# Antibody variants against a DUF4325 domain-containing protein

Target, a DUF4325 domain-containing protein: MVLVQISNHVGRCYSNEDGKIIKDILKSHLDKGHNITVSFKDIDGVTSSFVNTAFIELLNEYEFDFIKKSIRFVNSTKQINDMIKDRFLFEVNRRKNLIIA

Starting antibody Fv, with heavy and light chains each numbered sequentially: VH: QVQLVQSGAEVKKPGASVKVSCKASGYTFTPYDMHWVRQAPGQGLEWMGYISPLLGETKYNEKFKGKATMTSDTSASTAYMELSSLRSDDTAVYYCARGMLFLFYFDYWGQGTTVTVSS VL: DIVMTQSPSTLSASVGDRVTITCKASQSIIVLLAWYQQKPGKAPKLLISDAKTLQSGVPSRFSGSGSGTEFTLTISSLQPDDFATYFCQQYYDNVTTFGQGTKLEIK

Modelled complex:
Amino acid sequence: MVLVQISNHVGRCYSNEDGKIIKDILKSHLDKGHNITVSFKDIDGVTSSFVNTAFIELLNEYEFDFIKKSIRFVNSTKQINDMIKDRFLFEVNRRKNLIIA
Amino acid sequence: QVQLVQSGAEVKKPGASVKVSCKASGYTFTPYDMHWVRQAPGQGLEWMGYISPLLGETKYNEKFKGKATMTSDTSASTAYMELSSLRSDDTAVYYCARGMLFLFYFDYWGQGTTVTVSS
Amino acid sequence: DIVMTQSPSTLSASVGDRVTITCKASQSIIVLLAWYQQKPGKAPKLLISDAKTLQSGVPSRFSGSGSGTEFTLTISSLQPDDFATYFCQQYYDNVTTFGQGTKLEIK
Repeated sequence: MVLVQISNHVGRCYSNEDGKIIKDILKSHLDKGHNITVSFKDIDGVTSSFVNTAFIELLNEYEFDFIKKSIRFVNSTKQINDMIKDRFLFEVNRRKNLIIA
Repeated sequence: QVQLVQSGAEVKKPGASVKVSCKASGYTFTPYDMHWVRQAPGQGLEWMGYISPLLGETKYNEKFKGKATMTSDTSASTAYMELSSLRSDDTAVYYCARGMLFLFYFDYWGQGTTVTVSS
Repeated sequence: DIVMTQSPSTLSASVGDRVTITCKASQSIIVLLAWYQQKPGKAPKLLISDAKTLQSGVPSRFSGSGSGTEFTLTISSLQPDDFATYFCQQYYDNVTTFGQGTKLEIK
């Protein structure tokens, strides 16, 4: 299990650029088969732009079940957890509905 | 308000099977995993596995592969666990529990279903 | 599998006492630990997640601490309603495991 403390890599969780830094770190560990604990210590909040780029874009390269079993979140807030959950569920359902339709 | 309501107690003979149901209400069923946890008499808690209704996938604790089969009916918001080839050491209370996405602890539990296996 | 060892197995205490229950992991689990309360004949109830995060509706006399391999659940002023068995759970790896339980008896 590898610890990724977001505040060590970006100052804020606002932009797509902030998100890409985190995504690239996560991708490097996922490609090695590492399990990852992501810490939001010292992070007050996140934007949808950051969440989409850092986490949701992983769906372009990995199955949701693999992401779900490989990543844990700690030191977060209910608001951060709900945003990540809602964005993943929206995108997973959108992709399923496109296949079914 | 979230509720998980399980089917009633079962008494079975060795070699039989049993199917326990867990009906969910008060939340959107599909995005949460449903876990199964057993508690043998006088013993602690033992995780058996889960079903993901969203993905249609199951994961089993290796100890229970071949013993337990987990399914769900999304239209009925219900999860099922079937235990096959029952033995006396399968006597336990079986709980369903809702898994938190990415957080992996159980925020809501069913009331438990007692399965007794005796000759 | 990660082995979770609780101590003590049984604890007797009086109303108003401060009690502490310990859970040790066989390897570091960072803070990926939950505490549950179980009363006789009932399902477990989640008290604490991520070692120290108190769940909604849980009385503030309950608190959690620890990281790595050693974790504690503390009840600052024991109430009659706190008679129960307490379990810790690790969710660090894909096979989640529980401690064997600590039975808290009220004198």

All structures and outcomes were computed predictions, with nothing measured in a laboratory.

## 1. Light Leu32Tyr

The predicted binding outlook for light Leu32Tyr was negative. This CDR-L1 replacement exchanged a branched aliphatic side chain for a larger aromatic one. Neither version was placed reliably on the target, so contacts could not explain the decline. The starting design remained the reference, the best design so far.

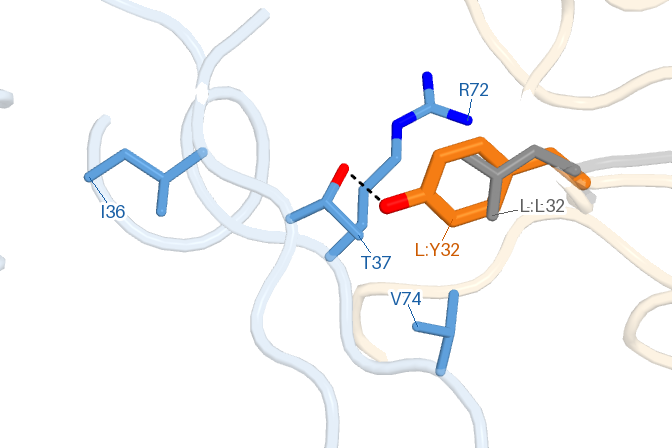
Light Leu32Tyr, with the old side chain in gray, the new one in orange and target Ile36, Thr37, Arg72 and Val74 in blue. Dashes in these pictures mark polar contacts in a single prediction; the discussion ignores those that don't recur across predictions.

## 2. Heavy Asp33Ala

The computed outcome of heavy Asp33Ala for target engagement was a loss. Alanine removed a negative charge from CDR-H1. That charge may have been useful, but the binding geometry was too uncertain to identify a partner.

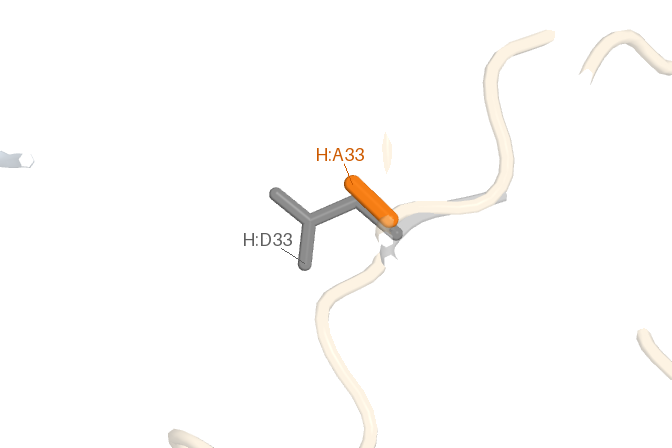
Heavy Asp33Ala, with the old binder laid onto the new pose and no target residue near enough to draw.

## 3. Heavy Phe102Ile

Predicted affinity with heavy Phe102Ile declined from the reference. A flat aromatic ring in CDR-H3 gave way to a smaller, branched hydrophobic group. Without a dependable model of either complex, the cause stayed open.

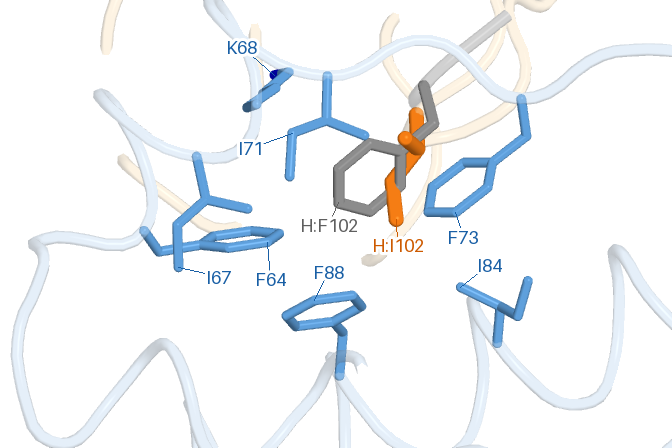
Heavy Phe102Ile among target Phe64, Lys68, Phe73 and Phe88.

## 4. Heavy Phe104Asp

With heavy Phe104Asp, the antibody was expected to bind worse. This CDR-H3 replacement traded a broad nonpolar surface for a short acid, which is costly to bury. Both placements were uncertain, however, so burial could not be established as the reason.

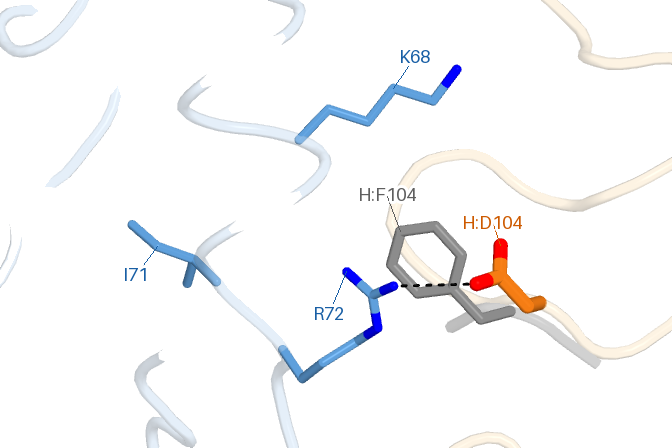
Heavy Phe104Asp beside target Lys68, Ile71 and Arg72.

## 5. Heavy Phe102Tyr

As a result of heavy Phe102Tyr, modelled affinity decreased. Tyrosine kept the ring and added a hydroxyl, so aromatic character alone seemed insufficient here. Again there were no trustworthy contacts to interpret, and the starting design stayed the reference.

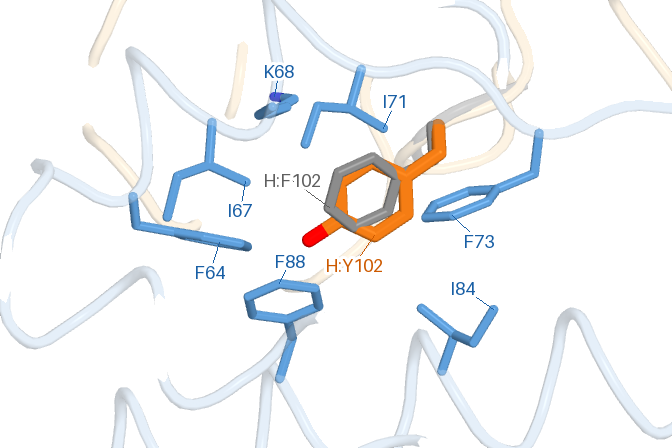
Heavy Phe102Tyr among target Phe64, Ile67, Phe73 and Phe88.

## 6. Heavy Leu103Asn

The predicted binding outlook for heavy Leu103Asn was strongly positive. The antibody now took a well-defined position, with this CDR-H3 asparagine hydrogen bonding to the backbone of target Phe73. An amide can pair with an exposed peptide group as a leucine side chain cannot, which plausibly anchored the loop. This variant became the reference.

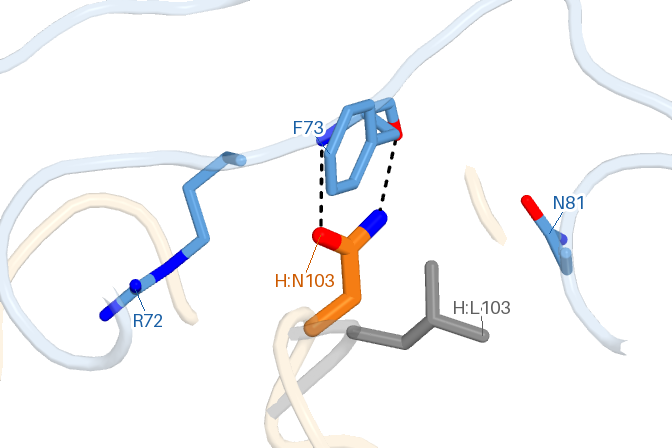
Heavy Leu103Asn beside target Arg72, Phe73 and Asn81.

## 7. Heavy Phe104Trp + light Tyr92Arg

The computed outcome of heavy Phe104Trp + light Tyr92Arg was improved engagement. Heavy Phe104 had rested against target Lys68, whereas tryptophan lay against target Lys69 and Arg72, whose long cationic side chains suit a broad indole ring. In CDR-L3, light Arg92 kept the tyrosine's contact with target Met1 and added a backbone hydrogen bond to target Arg72.

Elsewhere, heavy Tyr50 gained a hydrogen bond to target Asp65 and heavy Leu101 reached target Leu89, while some other packing was lost. Neither replacement could be credited alone, and both entered the reference.

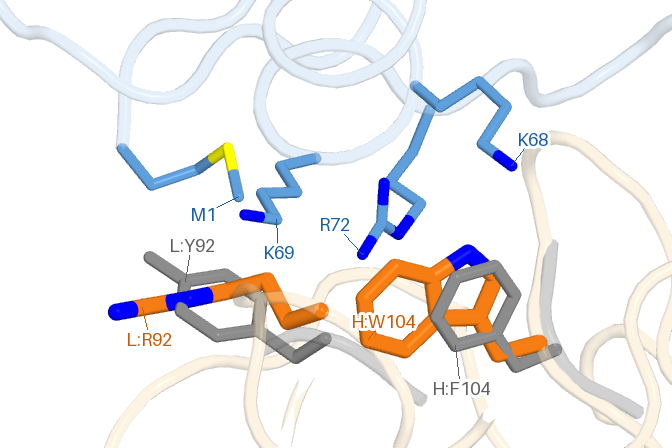
Heavy Phe104Trp + light Tyr92Arg with target Met1, Lys68, Lys69 and Arg72.

## 8. Heavy Tyr50Asn

Predicted affinity with heavy Tyr50Asn fell below that of the reference. The CDR-H2 tyrosine had hydrogen bonded to target Asp65, but asparagine made no consistent contact, probably because it was too short. Heavy Trp104 also lost its packing against target Lys69. Tyrosine was retained.

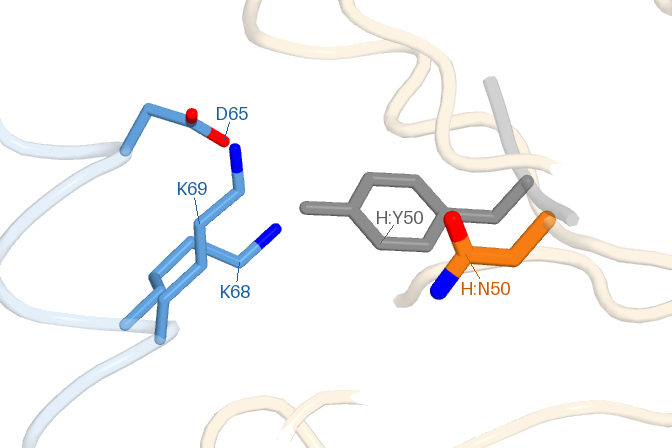
Heavy Tyr50Asn near target Asp65, Lys68 and Lys69.

## 9. Heavy Pro31Tyr

With heavy Pro31Tyr, the antibody was expected to bind far better. Both CDR-H1 residues touched target Leu89, so that pairing alone did not explain the gain. Heavy Ser52 gained a hydrogen bond to target Lys68, heavy Leu101 met the same lysine, and heavy Leu55 moved from target Phe64 and Asp65 to Val92.

Removing proline's backbone constraint, or adding a larger ring, may have let the loops settle more favorably. This variant became the reference.

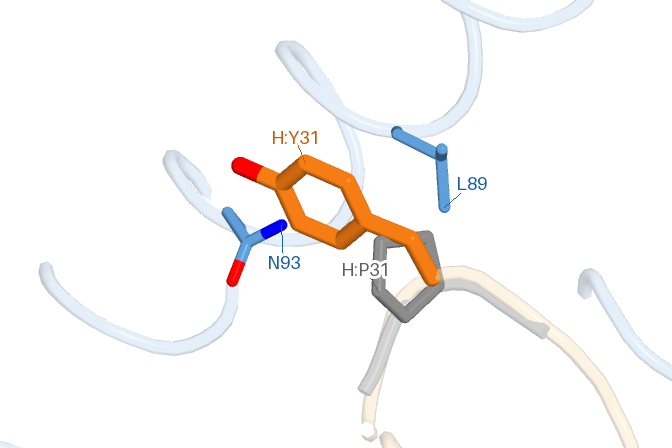
Heavy Pro31Tyr beside target Leu89 and Asn93.

## 10. Heavy Asn103Phe

As a result of heavy Asn103Phe, modelled affinity dropped sharply. The ring pressed against target Phe73 and Asn81 but gave up the hydrogen bond to the Phe73 backbone. Neighboring heavy Phe102 also lost its backbone hydrogen bond to target Arg72. Nonpolar contact apparently could not substitute for these directional bonds, and asparagine stayed.

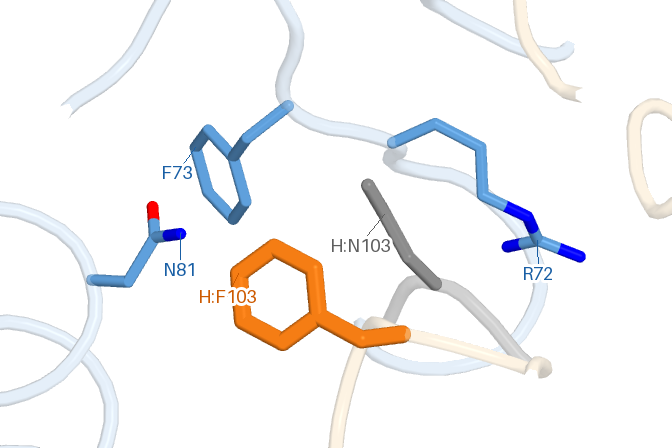
Heavy Asn103Phe beside target Arg72, Phe73 and Asn81.

## 11. Heavy Phe102Trp

The predicted binding outlook for heavy Phe102Trp was strongly negative. Phenylalanine had nestled among target Lys68, Phe73 and Phe88. Tryptophan kept those partners and the backbone bond to target Arg72, and also reached target Phe64, Ile84 and Lys85.

Lost contacts therefore did not explain the result. Together with the isoleucine and tyrosine variants, it suggested a pocket closely matched to phenylalanine in size, shape and polarity. The reference was unchanged.

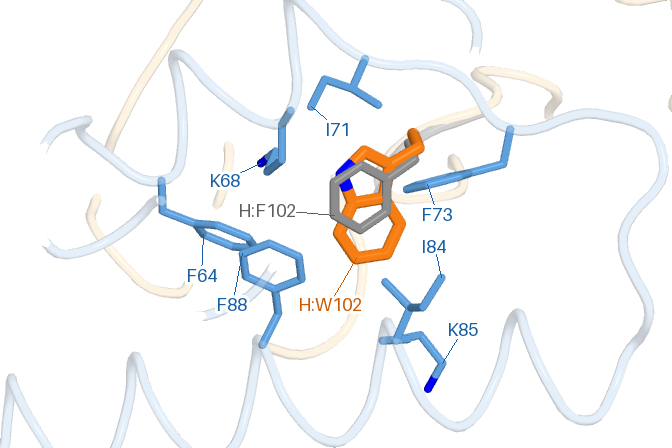
Heavy Phe102Trp among target Phe64, Lys68, Phe73, Ile84, Lys85 and Phe88.

## 12. Heavy Asn103Ser

The computed outcome of heavy Asn103Ser was a loss of engagement. Serine formed no lasting contact in place of the bond to target Phe73. Packing also disappeared between heavy Trp104 and target Arg72, and between light Asp93 and target Asn35. The position seemed to need reach as well as polarity, and asparagine was kept.

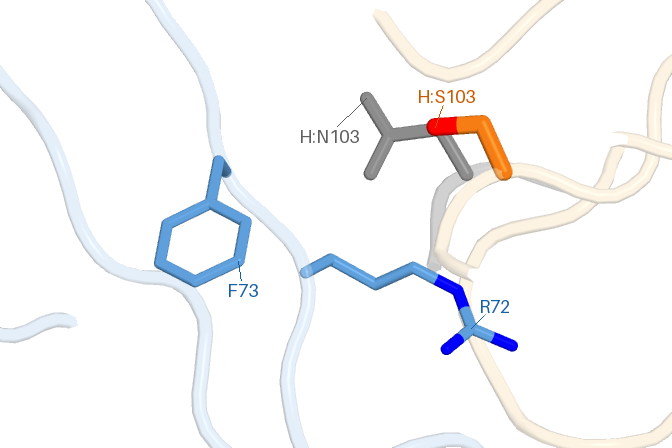
Heavy Asn103Ser near target Arg72 and Phe73.

## 13. Heavy Met100Glu

Predicted affinity with heavy Met100Glu improved over the reference. The CDR-H3 methionine had no regular partner, whereas glutamate formed a salt bridge with target Lys85. Heavy Tyr31 gained a backbone hydrogen bond to that lysine, and heavy Leu101 reached target Phe64. Charge pairing probably put an idle position to work, and this variant became the reference.

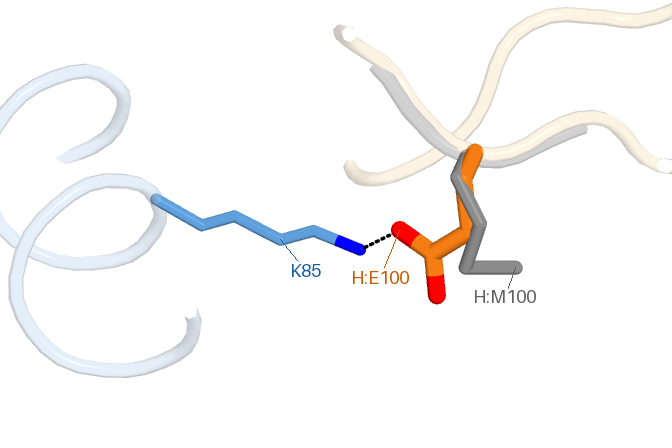
Heavy Met100Glu beside target Lys85.

## 14. Heavy Thr58Asn

With heavy Thr58Asn, the antibody was expected to bind about equally well. Both small polar residues only grazed target Asp65, so this CDR-H2 position probably contributed little. Threonine remained in the reference.

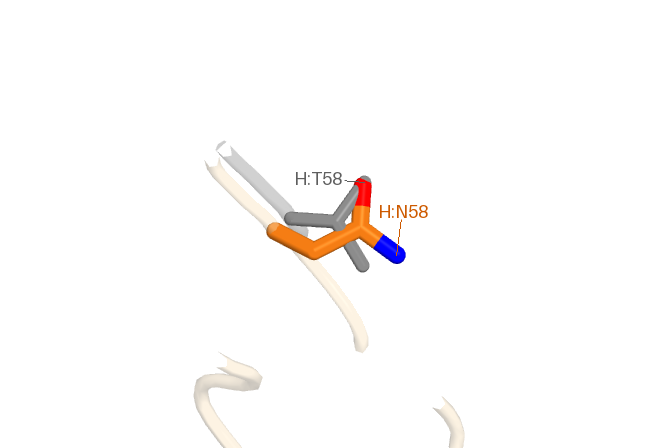
Heavy Thr58Asn, with no target residue close enough to show.

## 15. Heavy Glu57Ser

After heavy Glu57Ser, modelled affinity roughly held. The CDR-H2 glutamate had sat near the like charges of target Glu63 and Asp65. Serine removed that mismatch and hydrogen bonded to target Asp65, but heavy Ser52 lost its bond to target Lys68, and heavy Leu55 shifted from target Val92 back to Phe64 and Asp65. Gains and losses may have cancelled, and the replacement was not carried forward.

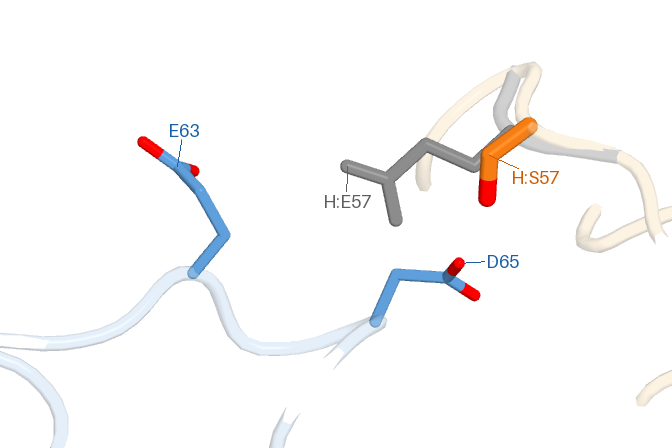
Heavy Glu57Ser near target Glu63 and Asp65.

## 16. Heavy Tyr31Phe

The predicted binding outlook for heavy Tyr31Phe was neutral. Phenylalanine preserved both the packing against target Leu89 and the backbone hydrogen bond to target Lys85, suggesting that the hydroxyl was dispensable. The reference kept tyrosine.

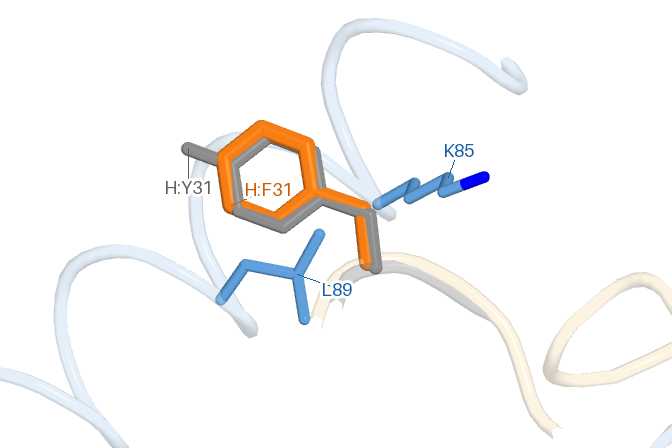
Heavy Tyr31Phe beside target Lys85 and Leu89.

## The best design and what the target favored

The best design was variant 13, predicted to bind far better than the start, with a confidently modelled interface. It carried heavy Pro31Tyr + Met100Glu + Leu103Asn + Phe104Trp, together with light Tyr92Arg.

Its sequence: VH: QVQLVQSGAEVKKPGASVKVSCKASGYTFTYYDMHWVRQAPGQGLEWMGYISPLLGETKYNEKFKGKATMTSDTSASTAYMELSSLRSDDTAVYYCARGELFNWYFDYWGQGTTVTVSS VL: DIVMTQSPSTLSASVGDRVTITCKASQSIIVLLAWYQQKPGKAPKLLISDAKTLQSGVPSRFSGSGSGTEFTLTISSLQPDDFATYFCQQYRDNVTTFGQGTKLEIK

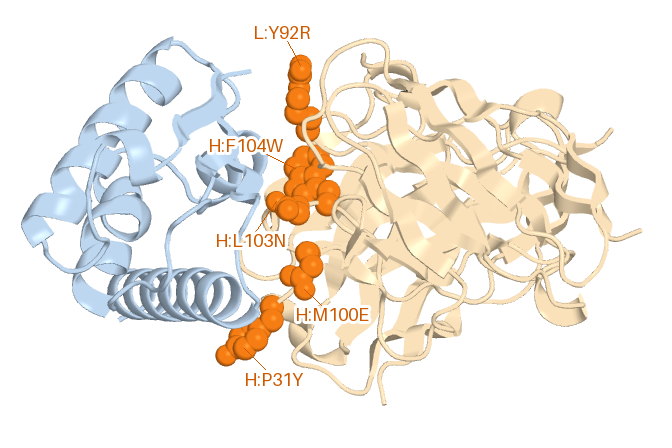
The whole final complex, with the target in pale blue, the antibody in pale orange and side chains that differ from the start as orange spheres.

The predictions favored an interface centered on CDR-H3. Heavy position 103 did best with an amide able to reach the target Phe73 backbone, and heavy 102 with a plain phenyl ring among target Lys68, Phe73 and Phe88. An acid at heavy 100 complemented target Lys85. An aromatic residue suited heavy 104, although tryptophan was tested only alongside light Arg92.

Around this core, the models preferred an aromatic ring at heavy 31 against target Leu89, and a long hydrogen-bonding side chain at heavy 50 for target Asp65. They also favored keeping heavy Asp33, which formed a salt bridge with target Lys68 in the final complex, and light Leu32, which lay against target Arg72 and Val74. Heavy 57 and 58 each tolerated the one polar alternative tried.

The predictions argued against hydrophobic or shorter residues at heavy 103, departures from phenylalanine at heavy 102, aspartate at heavy 104 and a shorter side chain at heavy 50. Above all, they disfavored extra bulk at heavy 102 and 103, even when it touched more of the target.